The target is a ChrR-like cupin domain-containing protein from Roseofilum: MSPKDQNHVCIDTNQASWQPGEVSGLQMMPLRCFHTEQVFLMKWEALTHYPHYTHSSSSEVLVLDGVWEDEYGKYPKGTWLRSPVGSSHSPFSQEGCLLYAKTGHLPA

The starting antibody Fv, numbered sequentially along each chain: VH: QVQLQQSGPDVVRPGVSVKISCKGSGYNFNEMTVHWVKQSHAKSLEWIGVISMSKGPIKYNQKFKGKAAITVDKSSSTAYLELARLTSEDSAIYYCASSSSYGPMEYWGQGTSVTVSS VL: DIVLTQSPATLSVTPGDSVSLSCRASQTIKNGVHWYQQKSHESPRLLIKYSSMLESGIPSRFSGSGSGTDFTLSINSVETEDFGMYFCQQFLSDPKTFGAGTKLELK

In silico complex, binder last:
């Protein structure tokens, strides 16, 4: 547990800064990072595609706005997903989307 | 199964504009993206840009900004490529090609020949 | 822009020969390349997606391999209908780019 976990945290995500993501058209807003655990928002510009990748840790996503998709389906606002370690996909968003994501939070 | 039908060939003078149509059929076509591709006499293929059929977002190859304009008419399931201020370098075959949200260019139109002659 | 270099430019073969066509990228392509066939006076046709996945309806004599910067399209026992141009394409970043093609022709 980080010493910072002893503090109350309140972030207005409407005012916080976005940082560039791994590929063009992705932006992230980190909310928590501790060891393997990350919590962040992710914004996908329209027509943004992420290369096929394999999850190295458990990943949970809630779609806050727009539509997120992959070769298995389309995930509109309100969809909650959990992807196990070792699963793979190539995500895309035609219209753009906003995600809440939590990764590396489950024990190995 | 998606099929793409393009408008017929054009022979035009320099400085004129042309508009090429690409009409798609198939029940999932309106959920796909449509790409435009130029094939010049050197047989090279150049990506012009892409449009979402359902929502209309567009991306262009920077090389074709100011030359190409891509639009869609969702009610007729038709994408358009407009080429402005034509020169002899614009003489080529232009293809539309549709792609699933994250896939390759799966379906191709028959191509539209544009010939710019004085 | 990602440059794809295809070699050889022309490959002359006899039906029944097995061949390999090369595509080399100017940088690593994580999700591989796509391969298209274009016969004379026809539109391109998707053969292989993501380097190695055979598109539905494509004969099993076609296969793809490779990763990183080096990709290969293989044709086992070439048939007369296989003559034409072959292009590789990257879909990793904009602008999407194609190789200049390899012409497969009768010897």

All structures and binding effects here come from computation, not measurement.

## Heavy 58 and 101

Is the variant with heavy Ile58 to Trp and Ser101 to Thr predicted to bind worse than the starting baseline? Yes, worse. Ile58 only grazes target Leu47, while Ser101 hydrogen-bonds to target Glu69 and Gln94. The variant cannot be placed reliably, so crowding by the larger side chains is only a guess.

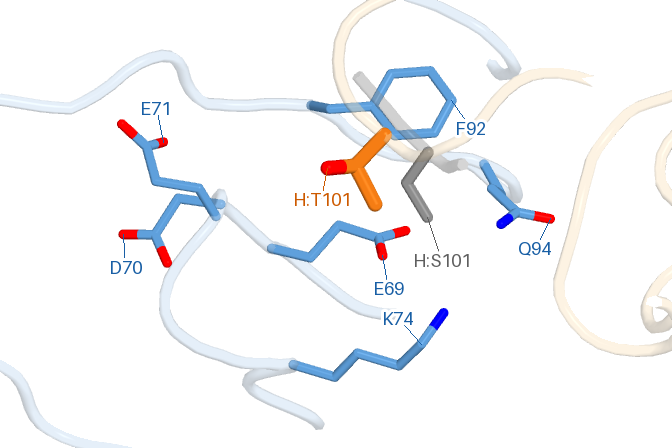
Heavy Ser101 to Thr near target Glu69, Phe92 and Gln94, with the old side chain gray, the new one orange and target residues blue. Only one of the repeated predictions is pictured each time, with dashes for its possible hydrogen bonds; a bond that most other predictions lack is treated as absent in the text.

## Heavy 52 and light 30

Do heavy Ser52 to Leu and light Lys30 to Glu strengthen predicted binding? No, it gets weaker. Ser52, in CDR-H2, hydrogen-bonds to target Gln94, which a leucine side chain cannot do. The other mutation reverses a charge near target Pro51. The variant's placement is uncertain, and either could be responsible.

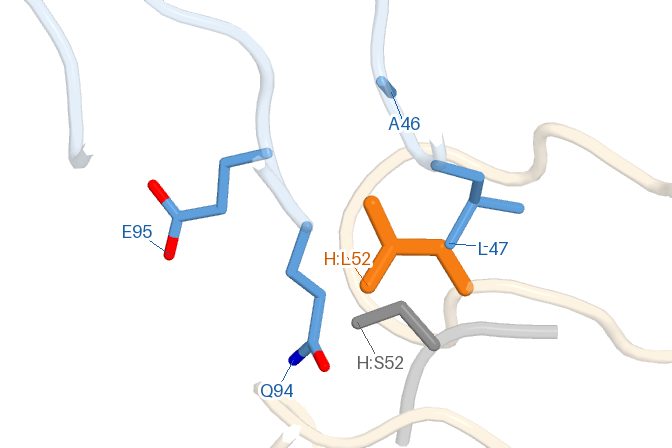
Heavy Ser52 to Leu near target Leu47 and Gln94.

## Heavy 57 and light 51

Does the variant with heavy Pro57 to Asn and light Ser51 to Ala lose predicted affinity? No, it gains a great deal, and both mutations enter the baseline. Asn57 rests against target Ala46 and Leu47 just as proline did, and light 51 has no lasting contact before or after.

Elsewhere, light Lys30 meets target Glu22 and light Tyr50 hydrogen-bonds to target His49, while heavy Thr33 leaves target Gln94 and light Asn31 leaves target Pro51. Removing proline's backbone constraint may let the antibody settle differently, but neither mutation is tested alone.

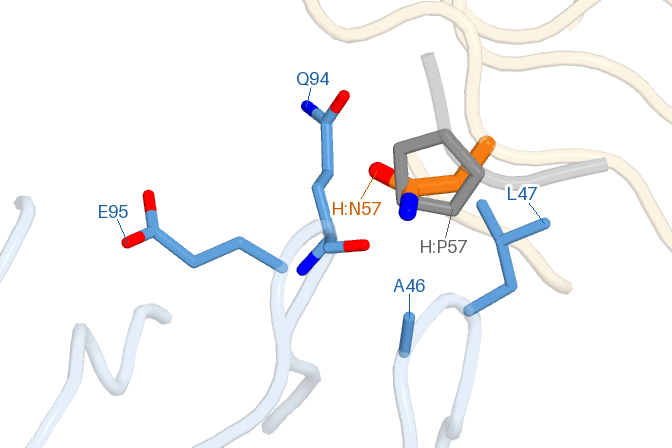
Heavy Pro57 to Asn beside target Ala46 and Leu47.

## Light 31 and 50

Are light Asn31 to His and Tyr50 to Phe predicted to strengthen or weaken binding? To weaken it greatly. In the baseline, Asn31 hydrogen-bonds to the backbone of target His52; histidine makes no stable contact. Phe50 stays against target Pro51 and His52 but, lacking a hydroxyl, loses the bonds to target His49 and Ser90. CDR-L3 also loses its backbone bonds to target Ser24, suggesting that the disturbance spreads.

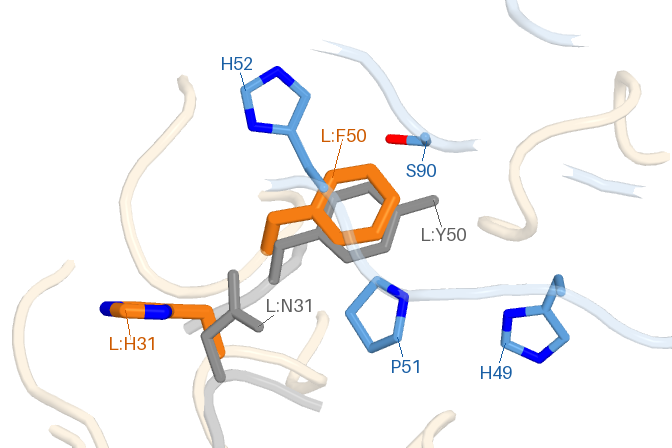
Light Tyr50 to Phe and Asn31 to His around target His49, Pro51, His52 and Ser90.

## Light 31 and 92

Do light Asn31 to Leu and Leu92 to Thr weaken or strengthen modelled binding? They weaken it sharply, leaving no dependable structure. Leucine at 31 has no amide to offer the target His52 backbone. Leu92 lies against target Val23 and Pro51, a nonpolar patch that the shorter, more polar threonine probably covers less well.

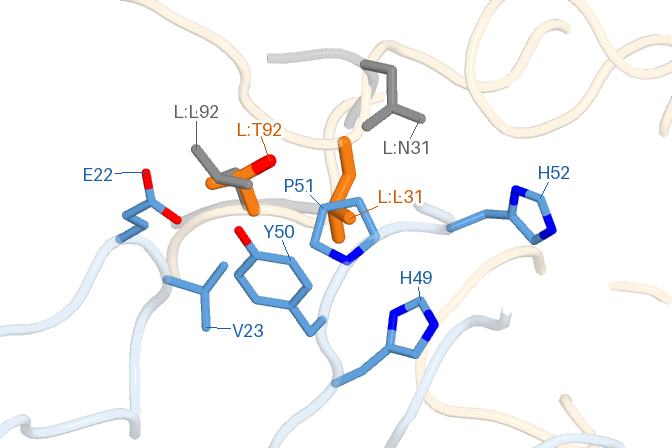
Light Leu92 to Thr and Asn31 to Leu, laid onto the earlier design's pose, near target Val23, Pro51 and His52.

## Heavy 101 and light 91

Is the variant with heavy Ser101 to Gly and light Phe91 to Val expected to bind worse? No, better, and it becomes the baseline. Ser101, by now resting only on target Phe92, gives way to a glycine that brushes Phe92 and His49. Val91 gives up phenylalanine's contacts with target His49 and Pro51, and light Lys30 no longer lies against target Glu22. These losses do not explain the gain; smaller residues may relieve crowding.

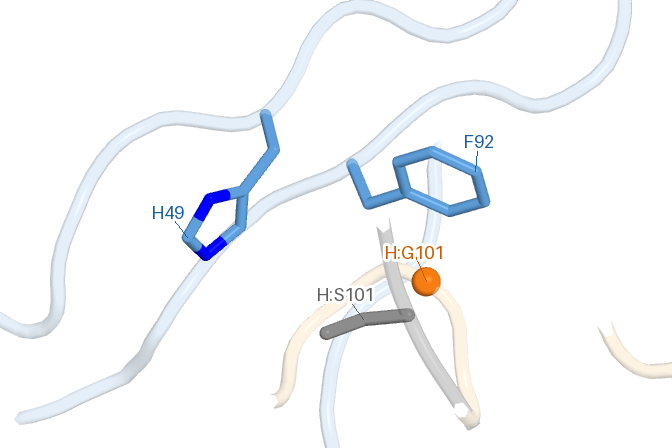
Heavy Ser101 to Gly near target His49 and Phe92.

## Heavy 52 and light 50

Do heavy Ser52 to Thr and light Tyr50 to Phe strengthen computed binding? No, it weakens. Threonine keeps a hydroxyl, yet touches target Leu47 and Gln94 without serine's hydrogen bond to Gln94. Phe50 again keeps its ring against target Pro51 and His52 but loses the bond to His49. Added contact, including heavy Val50 against target Leu47, apparently cannot replace those polar links.

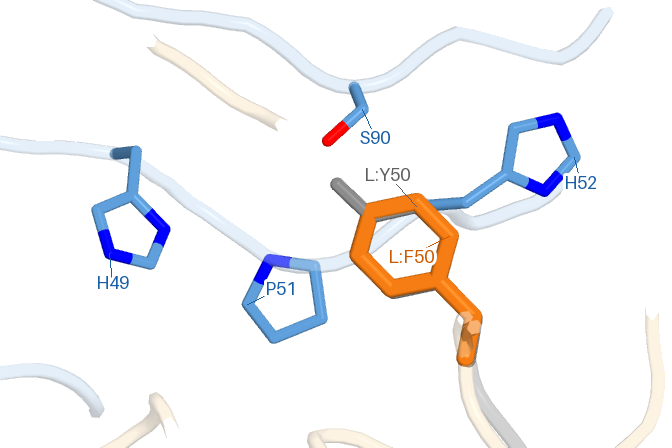
Light Tyr50 to Phe among target His49, Pro51, His52 and Ser90.

## Heavy 59 and light 92

Does the variant with heavy Lys59 to Tyr and light Leu92 to Ser lose predicted affinity? Yes, heavily, and its position on the target is unresolved. Lys59 lies along target Leu47 and hydrogen-bonds to its backbone, a reach that a rigid ring may not reproduce. Serine at light 92 offers little nonpolar surface to target Val23 and Pro51.

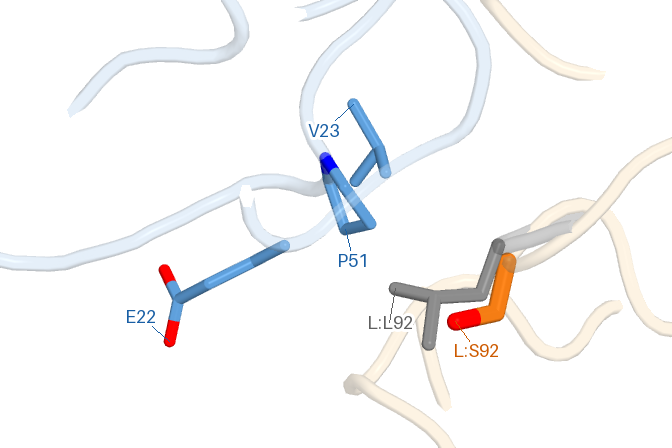
Light Leu92 to Ser, laid onto the earlier design's pose, near target Val23 and Pro51.

## Light 31 and 50 again

Are light Asn31 to Phe and Tyr50 to Ser predicted to strengthen or weaken binding? To weaken it greatly. Phe31 touches target Tyr50, Pro51 and Tyr53 but forfeits the backbone bond to His52. Ser50 loses all of tyrosine's stable contacts, and light Leu92 comes off target Pro51. A hydroxyl seems of little use at light 50 without a ring to carry it to the target.

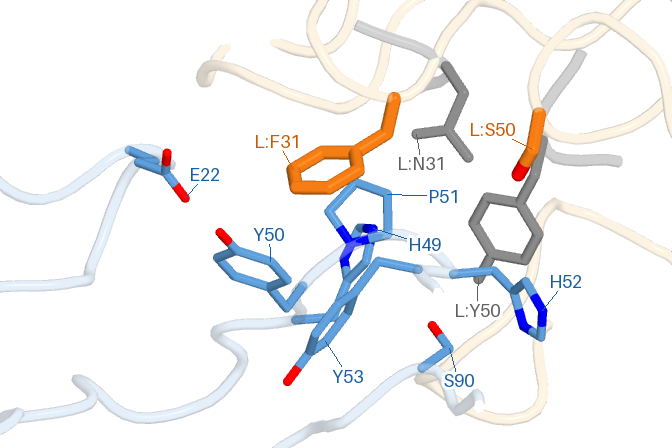
Light Asn31 to Phe and Tyr50 to Ser near target His49, Tyr50, Pro51, His52 and Tyr53.

## Light 31 and 94

Do light Asn31 to Tyr and Asp94 to Glu weaken or strengthen expected binding? They weaken it severely. Tyr31 hydrogen-bonds to target Tyr50 and spreads along that loop, but loses the bond to the His52 backbone. Glu94 hardly reaches target Ser24, and the backbone bonds to Ser24 from light 92 and 94 both disappear. Light Tyr50 also switches from target His49 to Ser90. The bulkier residues may displace the light chain from a better fit.

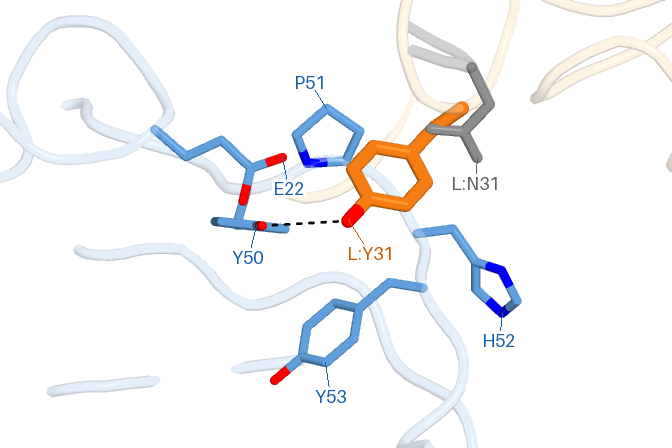
Light Asn31 to Tyr beside target Tyr50, Pro51, His52 and Tyr53.

## Heavy 50 and 59

Is the variant with heavy Val50 to Lys and Lys59 to Val predicted to bind worse? Yes, far worse, with no trustworthy placement. Valine at 59 cannot supply lysine's bond to the target Leu47 backbone. Moving the lysine to 50, where valine only skims Leu47, does not compensate and may bury a charge.

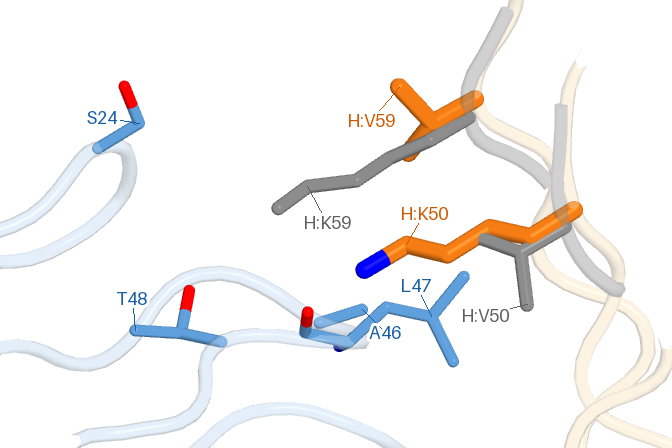
Heavy Lys59 to Val and Val50 to Lys, laid onto the earlier design's pose, near target Ala46, Leu47 and Thr48.

## Heavy 59 and light 94

Do heavy Lys59 to Ser and light Asp94 to Ser strengthen modelled binding? No, it becomes much weaker. Ser59 scarcely reaches target Leu47 and loses the backbone bond. Light Ser94 keeps its backbone bond to target Ser24, though not aspartate's close fit, and light Ser93 adds a bond there. With Ser24 still held, the missing lysine is the likelier cause, though it is not isolated.

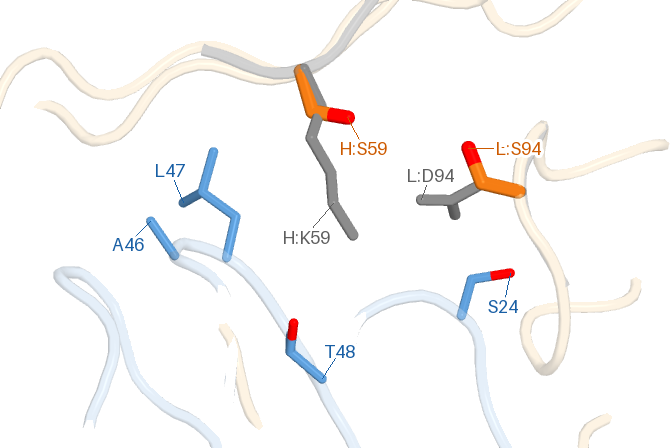
Heavy Lys59 to Ser and light Asp94 to Ser near target Ser24 and Leu47.

## Heavy 101 and 102

Does the variant with heavy Gly101 to Tyr and Tyr102 to Phe lose computed affinity? Yes, it does. In the baseline, Tyr102 lies against target Asp70, Glu71 and Ser90 while its backbone hydrogen-bonds to target His49. Phe102 loses these and sits by target Leu47, Phe92 and Gln94, while Tyr101 meets target Glu71 and Phe92. The added ring may push CDR-H3 into a poorer arrangement.

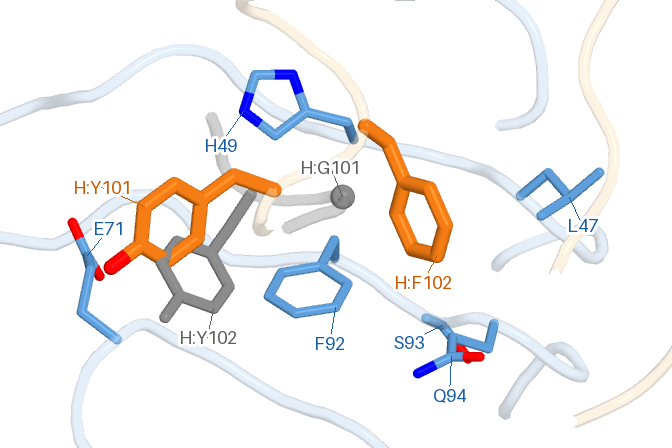
Heavy Tyr102 to Phe and Gly101 to Tyr, with the old binder laid onto the new pose, near target Leu47, Glu71, Phe92 and Gln94.

## Heavy 52 and light 32

Are heavy Ser52 to Tyr and light Gly32 to Arg predicted to strengthen or weaken binding? To weaken it greatly. Ser52 bonds to target Gln94, and Gly32 just brushes target Pro51. Both sites may lack room for large side chains, although the modelled complex is too uncertain to show it.

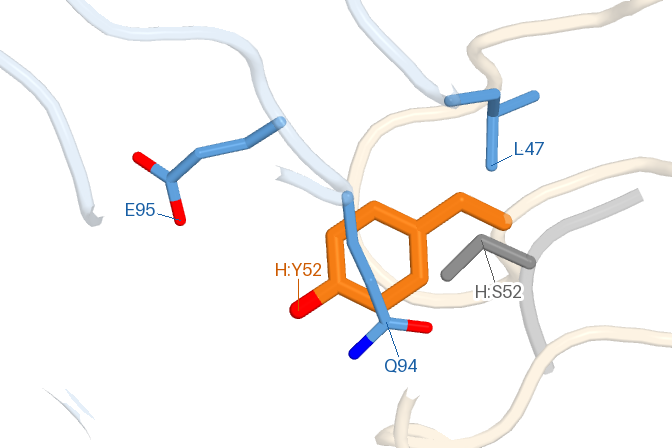
Heavy Ser52 to Tyr near target Leu47, Gln94 and Glu95.

## Heavy 102 and light 50

Do heavy Tyr102 to Gln and light Tyr50 to Ser weaken or strengthen predicted binding? They weaken it. Gln102 preserves the backbone bond to target His49 but loses the contacts with Asp70, Glu71 and Ser90. Light Ser50 retains only a glancing touch on target His52. The tyrosines' broad rings probably supply surface that these replacements cannot.

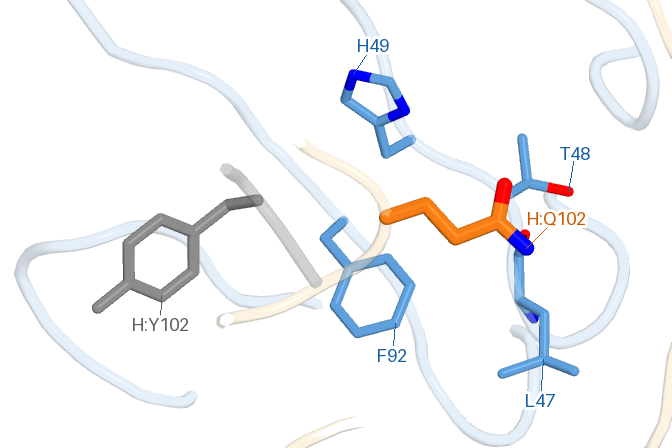
Heavy Tyr102 to Gln, with the old binder laid onto the new pose, near target His49 and Phe92.

## Heavy 102 and light 32

Is the variant with heavy Tyr102 to Met and light Gly32 to Asn expected to bind worse? Yes, much worse. Met102 settles against target His49 and Phe92 without tyrosine's backbone bond. Asn32 presses on target Pro51, while light Asn31 and Tyr50 lose their bonds to target His52 and His49, respectively. A side chain at 32 may pry its neighbours away.

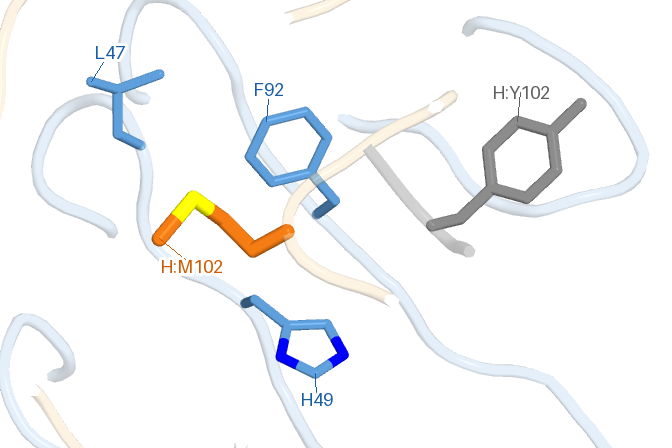
Heavy Tyr102 to Met, with the old binder laid onto the new pose, near target His49 and Phe92.

## Heavy 52 and light 94

Do heavy Ser52 to Met and light Asp94 to Glu strengthen predicted binding? No, it falls steeply, and no reliable complex emerges. Methionine lacks serine's hydroxyl for target Gln94, and glutamate lengthens a residue that fits against target Ser24. Either could spoil the fit.

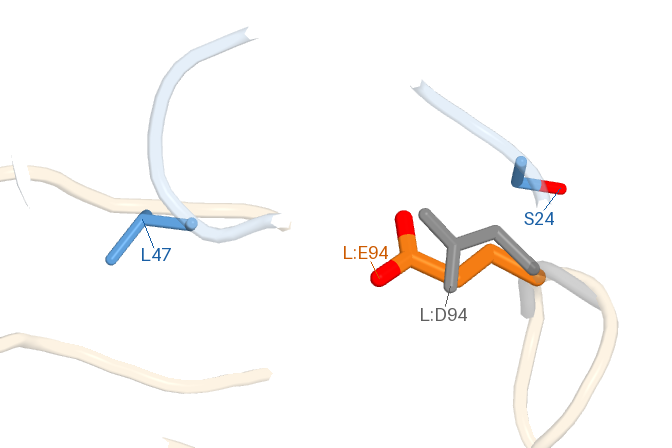
Light Asp94 to Glu near target Ser24 and Leu47.

## What the target wants

The best design carries heavy Pro57 to Asn and Ser101 to Gly with light Ser51 to Ala and Phe91 to Val. It is predicted to bind far better than the start, with a confidently modelled interface.

Its sequence is: VH: QVQLQQSGPDVVRPGVSVKISCKGSGYNFNEMTVHWVKQSHAKSLEWIGVISMSKGNIKYNQKFKGKAAITVDKSSSTAYLELARLTSEDSAIYYCASSSGYGPMEYWGQGTSVTVSS VL: DIVLTQSPATLSVTPGDSVSLSCRASQTIKNGVHWYQQKSHESPRLLIKYASMLESGIPSRFSGSGSGTDFTLSINSVETEDFGMYFCQQVLSDPKTFGAGTKLELK

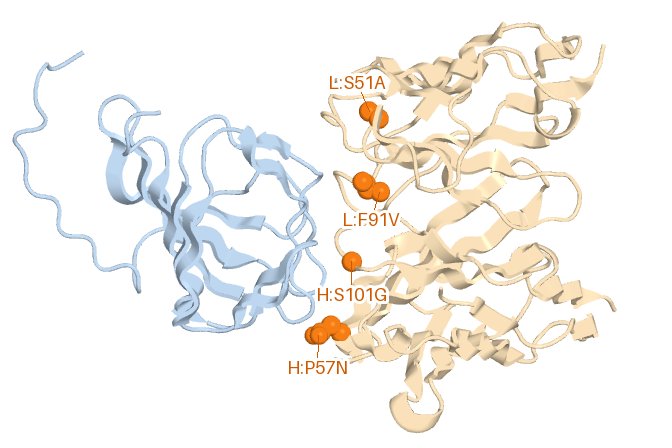
The final complex, with the target pale blue, the binder pale orange and side chains that differ from the start as orange spheres.

Since mutations come in pairs, each position's preference is an inference. On the heavy chain, the predictions favor a small hydroxyl at 52 for target Gln94, a long lysine at 59 for the Leu47 backbone, and tyrosine at 102 against Asp70, Glu71 and Ser90, with Asn57 and Gly101 retained.

On the light chain, they favor asparagine at 31 for the target His52 backbone, tyrosine's ring and hydroxyl at 50 for Pro51 and His49, nonpolar leucine at 92 for Val23 and Pro51, and aspartate at 94 against Ser24, alongside Ala51 and Val91. Salt bridges complete the model: heavy Glu31 to target Lys74, heavy Lys55 to target Glu95, and light Lys30 to target Glu22.

The predictions argue against adding bulk at heavy 52 and 101 or light 31 and 32, and against trading well-placed hydrogen bonds for extra surface contact.